Student: Which surface of the target does this nanobody cover?

Tutor: A patch of strands, helices and neighbouring loops on a HicB-like antitoxin domain protein. The structures and effects we discuss are all model predictions, untested by experiment.

Student: The target sequence is: MKKAFRYNIIFRPEPEGGFTAIIPSLPGCVTHGRNLLEAKRMATDAIEGYIASLEKHKEPIPNDEENFFASVEVKSIHVHG

The starting nanobody is: QWQLVESGGGLVQAGGSLRLSCTASGFTFSLYVMGWYRQTAGNEREWVALILTRGHAVYADSVKGRFTISRDNAKNTVYLQMNSLKPEDTAVYYCTANRPIGASGLLRYWGQGTPVTVSS

Predicted structure:
Amino acid sequence: MKKAFRYNIIFRPEPEGGFTAIIPSLPGCVTHGRNLLEAKRMATDAIEGYIASLEKHKEPIPNDEENFFASVEVKSIHVHG
Amino acid sequence: QWQLVESGGGLVQAGGSLRLSCTASGFTFSLYVMGWYRQTAGNEREWVALILTRGHAVYADSVKGRFTISRDNAKNTVYLQMNSLKPEDTAVYYCTANRPIGASGLLRYWGQGTPVTVSS
């Protein structure tokens, strides 16, 4: 089975509602959606267009297949005082 | 000092067309994802279109097929061609410039807005 290309997406909630999607491995790939489902759909479309452009110009194509994001909790932000 | 200056708004009859422009200064235009949002009297701000640094355009479903976003990096200008306008398109249209900062940050600039009124 051929491996699919995978890209990590950061969703930023907007104060006025909706989400901005940022794809860190693709510089300048930013989209928006009214909700998380739409933001993911728009991001998918943007990623595909971005990759098509890279392919056309014979540029390296990043792949997040082996990369992931995780979160940890840390001590209070008052650590300096 | 950065600036985004919108123009091209006005009053137009339903079915008509308008072309919005947004001219940028004070930053490297070609590195920014440019876009348009709008805000109606009903008070929900709505994303309209984005054009990525490499030229790919993404549209909200409500405007797809009627609106076209484009950019001219030599003139530091982004355009929104609005065709087949409906009264529902009445809003203040805002230009935005967006640049990712690091892995997760976003630098976003907003213009002052240009009003568009579509009469029935």
């Amino acid at each position: 089975m051929k491996k699919a290309f995978r890209y990590n997406i950061i969703f930023r909630p907007e104060p006025e509602g909706g989400f901005t999607a940022i794809i860190p491995s693709l510089p300048g790939c930013v989209t928006h959606g009214r909700n998380l489902l739409e933001a993911k759909r728009m991001a998918t479309d943007a990623i595909e267009g971005y990759i098509a452009s890279l392919e056309k110009h014979k540029e390296p194509i990043p792949n997040d297949e082996e990369n992931f994001f995780a979160s940890v909790e840390v001590k209070s932000i008052h650590v300096h005082g | 000092q950065w600036q985004l200056v919108e123009s091209g708004g006005g009053l137009v009859q339903a079915g008509g067309s308008l072309r919005l422009s947004c001219t940028a200064s004070g930053f490297t235009f070609s590195l920014y994802v440019m876009g348009w949002y709008r805000q109606t009297a009903g008070n929900e701000r709505e994303w309209v279109a984005l054009i990525l640094t490499r030229g790919h355009a993404v549209y909200a479903d409500s405007v797809k097929g009627r609106f076209t976003i484009s950019r001219d990096n030599a003139k530091n200008t982004v355009y929104l061609q609005m065709n087949s306008l409906k009264p529902e398109d009445t809003a203040v249209y805002y230009c935005t410039a967006n640049r990712p900062i690091g892995a997760s940050g976003l630098l976003r600039y907003w213009g002052q807005g240009t009003p568009v009124t579509v009469s029935s």

Numbering runs sequentially along each chain, without an antibody scheme. Each round mutates the running best binder and is compared with it. I'm tempted to drop the first, V33->Q, T53->F and V58->M. Would I miss a better binder?

Tutor: No, drop it; predicted binding declines. These mutations make CDR1 more polar and CDR2 bulkier, but neither this variant nor the start has a reliable placement on the target, so contacts cannot explain it.

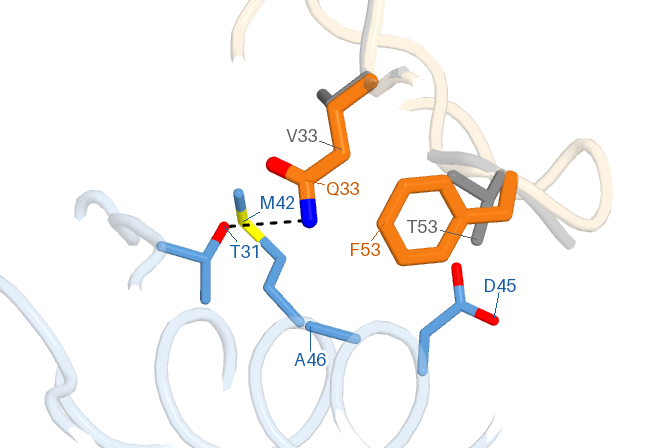
Binder V33->Q and T53->F near target T31, M42, D45 and A46, with the old binder overlaid on the new pose, old side chains gray, new ones orange and target residues blue. Dashes in these pictures mark polar contacts in a single prediction; some don't hold up in repeat predictions, and the text doesn't count them.

Student: Do L52->E, H56->A and A103->F weaken the interaction?

Tutor: Yes, they are predicted to. CDR2 gains an acid and loses a ring, while CDR3 gains an aromatic. The binding mode stays uncertain.

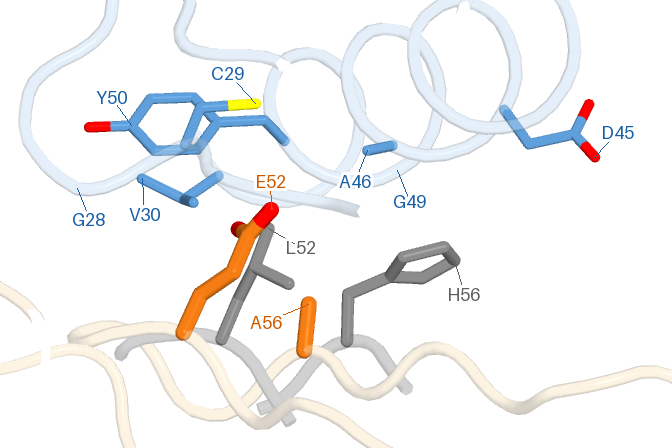
Binder L52->E and H56->A near target G28, C29, D45 and Y50.

Student: Rate V33->F as positive, negative or null for affinity.

Tutor: Negative, most likely, in the model. This CDR1 position may prefer a small side chain, but no dependable structure supports that inference.

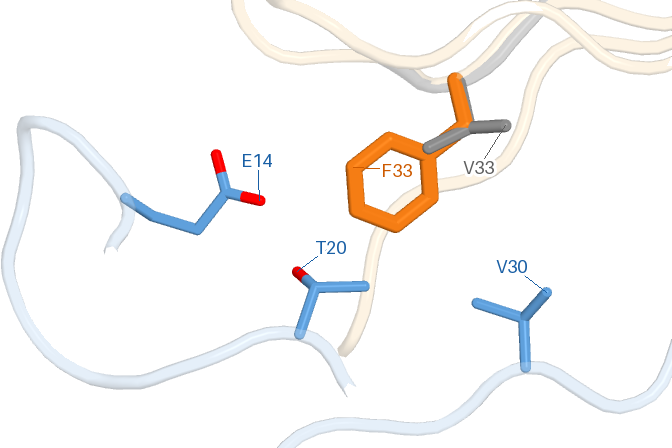
Binder V33->F near target E14, T20 and V30, with the old binder overlaid on the new pose.

Student: Would I lose a better binder by dropping V33->I, V58->R and S104->Y?

Tutor: No, binding is expected to decline. Each CDR gets a larger side chain, and the nanobody still finds no convincing position.

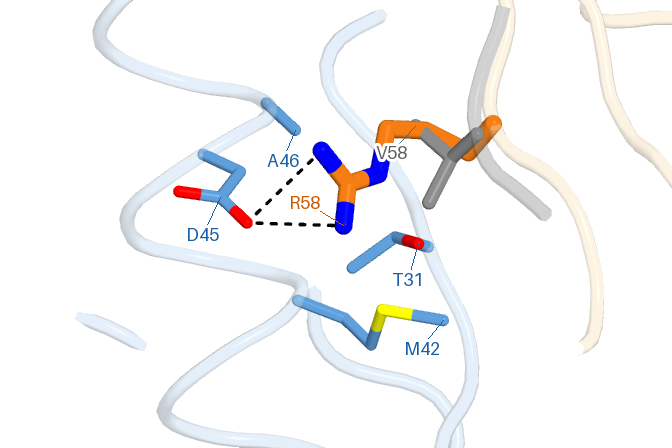
Binder V58->R near target T31, M42 and D45.

Student: Is the interaction weaker with H56->R, Y59->V and S104->E?

Tutor: Yes, as modelled. CDR2 gains a positive charge and loses a tyrosine, and CDR3 gains a negative charge. With the docking unresolved, the cause is unclear.

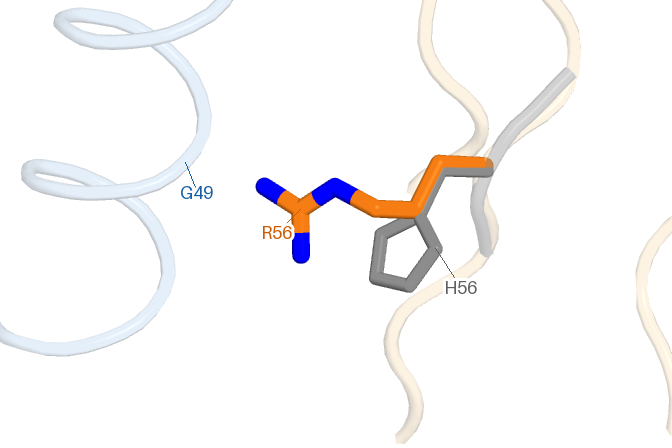
Binder H56->R near target G49, with the old binder overlaid on the new pose.

Student: How do L52->Y, Y59->P and G105->Y rate for affinity?

Tutor: Most likely negative, by prediction. Adding proline to CDR2 and removing glycine from CDR3 both restrict the backbone, but there are no trustworthy contacts to interpret. The start remains the running best.

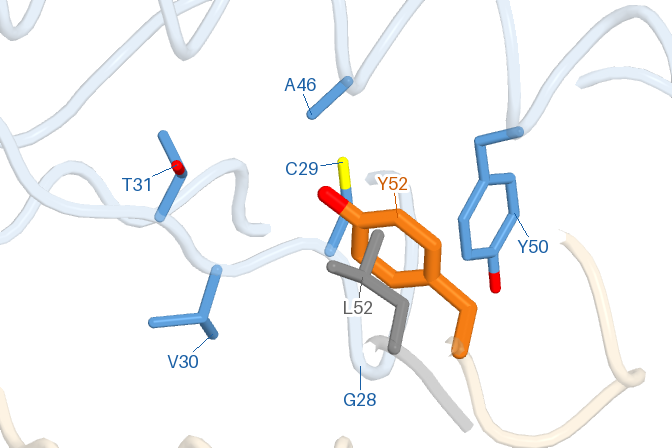
Binder L52->Y near target G28, C29, A46 and Y50.

Student: Suppose I drop V58->Q, P100->R and A103->G. Would I miss a better binder?

Tutor: Yes, keep them; predicted binding improves, and a defined pose appears. In CDR2, Q58 hydrogen-bonds to target T31, D45 and the backbone of M42, which valine's side chain could not do. In CDR3, R100 rests against target I22 and P24, while G103 grazes target I10. No mutation can be credited alone, and all carry forward.

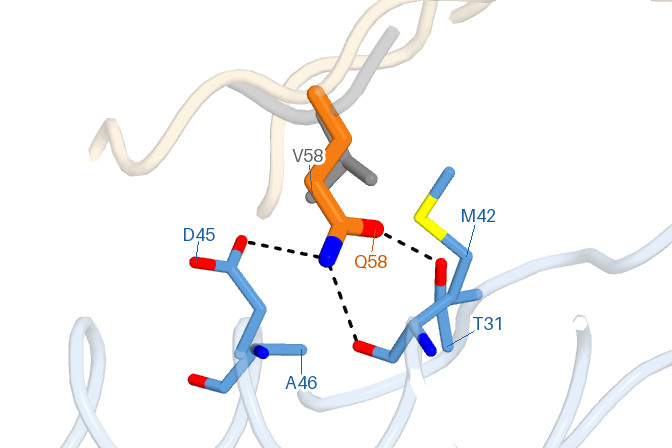
Binder V58->Q near target T31, M42 and D45.

Student: Does L52->I weaken the interaction?

Tutor: No, the modelled interaction tightens. Leucine in this CDR2 position lies against target C29 and A46, whereas isoleucine meets target Y50. Binder T53 also gains a backbone-to-backbone hydrogen bond with target G28. Branching nearer the backbone may seat the loop better. I52 joins the running best.

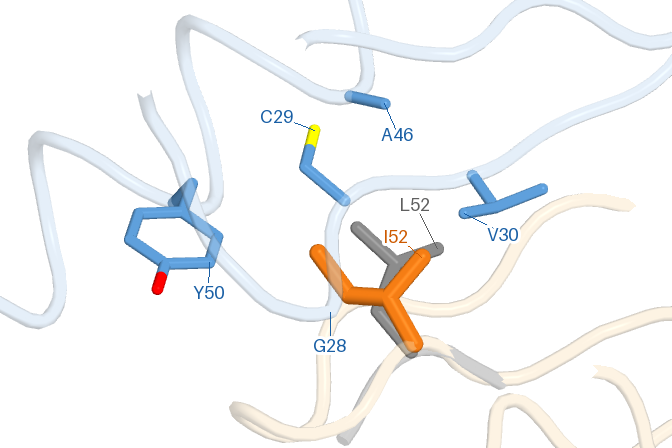
Binder L52->I near target G28, C29, A46 and Y50.

Student: Positive, negative or null for I52->L, R99->Q and S104->V?

Tutor: Strongly negative, the model suggests, and the pose becomes unreliable. Beforehand, I52 touches target Y50, while in CDR3, S104 touches target I10 and bonds through its backbone to target R12. Binder R99 has no steady partner. An earlier design docks with L52, so that reversal probably isn't the whole explanation.

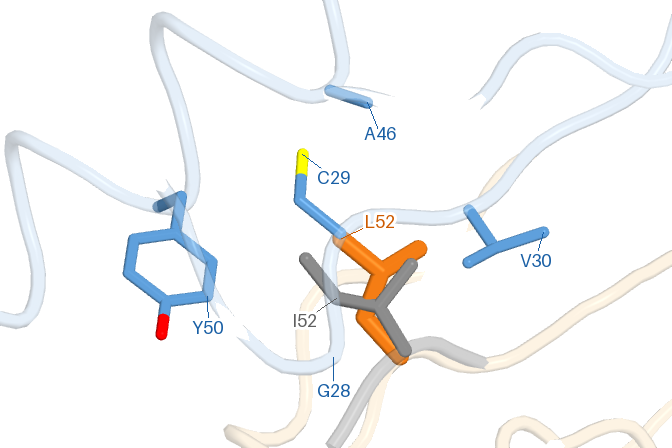
Binder I52->L near target C29, A46 and Y50.

Student: Would dropping I52->L, L106->D and R108->T cost me a better binder?

Tutor: No, drop them; predicted binding falls sharply, leaving no clear pose. Besides giving up I52, this round changes CDR3 where L106 lies against target R12 and T20, and R108 forms a salt bridge with target E14 and a hydrogen bond with T20. Any of these losses could contribute.

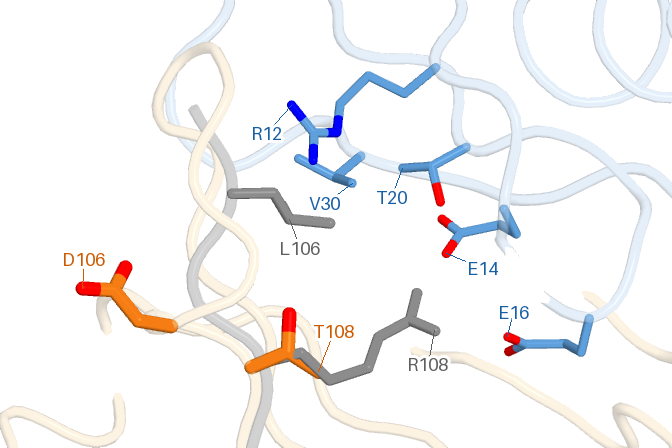
Binder R108->T and L106->D near target R12, E14 and T20, with the variant overlaid on the earlier pose.

Student: Does R108->K loosen the interaction?

Tutor: No, it is predicted to tighten. Arginine engages target E14 and T20, while lysine makes a salt bridge with target E16. The charge is preserved, and the slimmer tip may suit this acidic patch better. K108 carries forward.

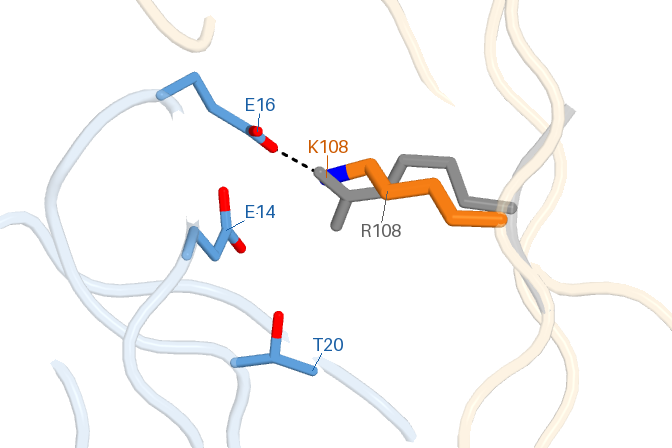
Binder R108->K near target E14, E16 and T20.

Student: Rate R100->Q for affinity.

Tutor: Null, most likely, as computed. Arginine leans on target I22 and P24, and glutamine retains the I22 contact, suggesting the charge is dispensable. The running best keeps R100.

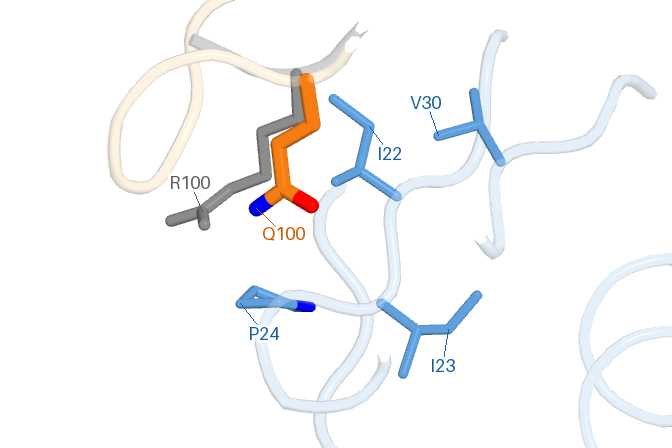
Binder R100->Q near target I22 and P24.

Student: I'm tempted to drop G105->R. Would I miss an improvement?

Tutor: No, predicted binding is about the same. This CDR3 glycine only brushes target R12 and I22, and arginine finds no lasting partner. Binder L106 picks up contact with target I22, without evident net benefit. G105 stays.

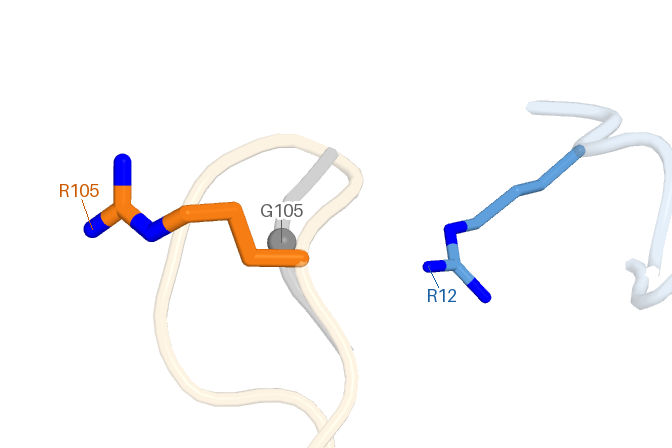
Binder G105->R near target R12.

Student: Does R54->L weaken the interaction?

Tutor: Yes, in the prediction it does. Leucine preserves this CDR2 position's packing against target Y50, S53 and L54, but loses the hydrogen bond to target S53 and the salt bridge to target E59. Binder S104 also loses its backbone bond to target R12. Arginine's polar tip appears to matter, and it stays.

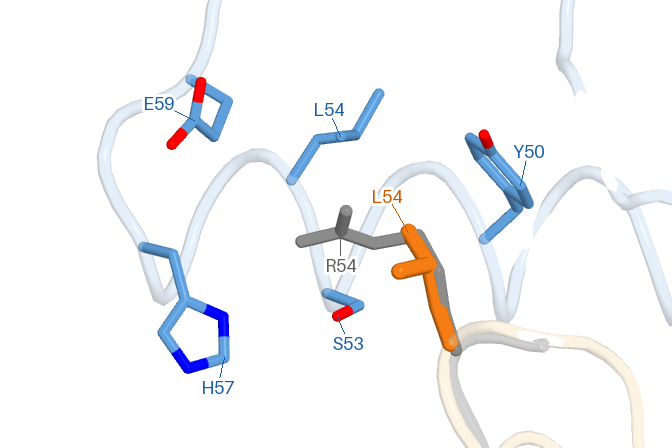
Binder R54->L near target Y50, S53, L54 and E59.

Student: What is your rating for R54->W, H56->F and R100->L?

Tutor: Most likely strongly negative for predicted affinity, with no credible docking left. The hydrophobic replacements cannot reproduce binder R54's polar contacts with target S53 and E59, or binder H56's hydrogen bond to target D45. R100's packing on target I22 and P24 is also at stake, so the effects cannot be separated.

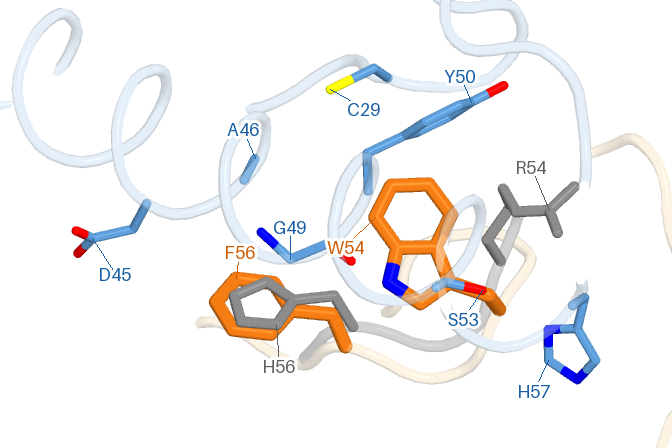
Binder R54->W and H56->F near target D45, G49, Y50 and S53.

Student: If I drop R100->Q, S104->G and L107->E, do I miss a better binder?

Tutor: Yes, keep them; modelled binding improves, giving a new running best. In CDR3, Q100 still touches target I22 and P24, G104 retains the backbone bond to target R12, and position 107 has no regular partner before or after. Binder L106 gains contact with target I22, but that also happens with the neutral G105->R. Since R100->Q alone is neutral too, the other mutations or the combination probably matter, though the contacts don't show how.

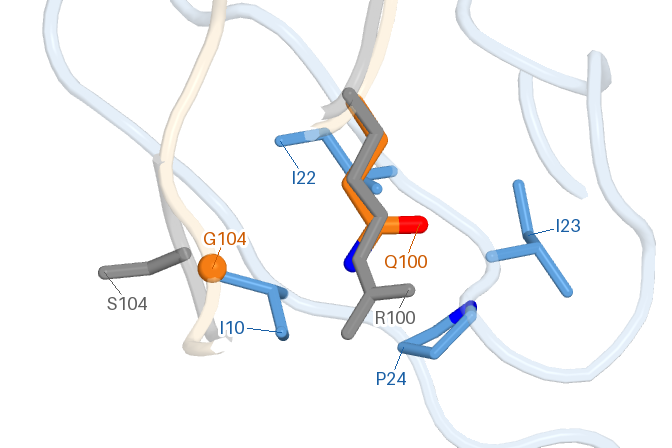
Binder R100->Q and S104->G near target I10, I22 and P24.

Student: Do T53->A, N98->Q and L106->D weaken the interaction?

Tutor: Yes, the predicted weakening is large. In CDR2, A53 keeps the backbone pairing with target G28 but loses threonine's side-chain hydrogen bond to it. In CDR3, Q98 presses on target V30, which asparagine only skims. D106 forms a salt bridge with target R12 and still touches target I22, but loses leucine's packing on R12 and T20. The new contacts may not repay those lost, particularly since burying a charge is costly.

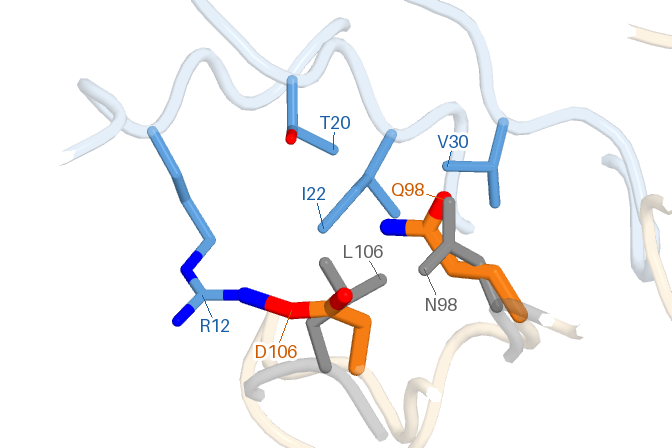
Binder L106->D and N98->Q near target R12, T20, I22 and V30.

Student: Which design is best overall?

Tutor: The one carrying L52->I, V58->Q, P100->Q, A103->G, S104->G, L107->E and R108->K, predicted to bind far better than the start: QWQLVESGGGLVQAGGSLRLSCTASGFTFSLYVMGWYRQTAGNEREWVALIITRGHAQYADSVKGRFTISRDNAKNTVYLQMNSLKPEDTAVYYCTANRQIGGGGLEKYWGQGTPVTVSS

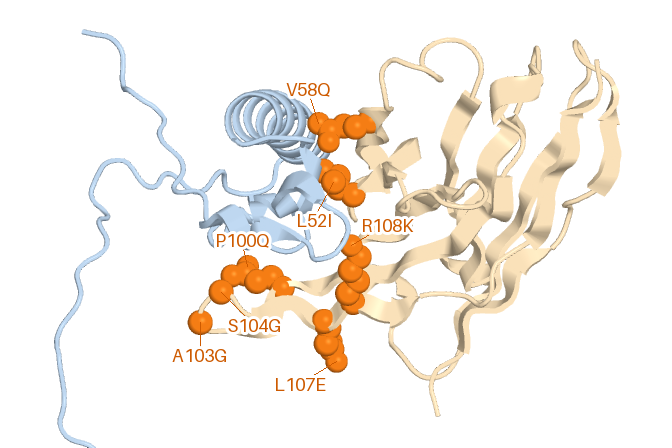
The whole final complex, with the target pale blue, the binder pale orange and side chains that differ from the start as orange spheres.

Student: So what does this target want from a binder?

Tutor: Along the target's helices and nearby loops, the predictions favor a CDR2 combining shape with polar contacts: branched I52 against target Y50, T53 bonded to target G28, positive R54 reaching target E59, and H56 and Q58 hydrogen-bonding to target D45.

Across the strands, they favor hydrophobic L106 on target R12, T20 and I22, and lysine at 108, which in the final design pairs with target E14 and E16. Binder position 100 accepts glutamine or arginine, and small G104 offers its backbone to target R12. Binder V33 and framework W47 add packing, while framework Y37 bonds to target E14.

They disfavor leucine in place of binder I52 or R54. Hydrophobic replacement of binder H56 and aspartate at 106 also look worth avoiding, though that evidence comes only from combined mutations.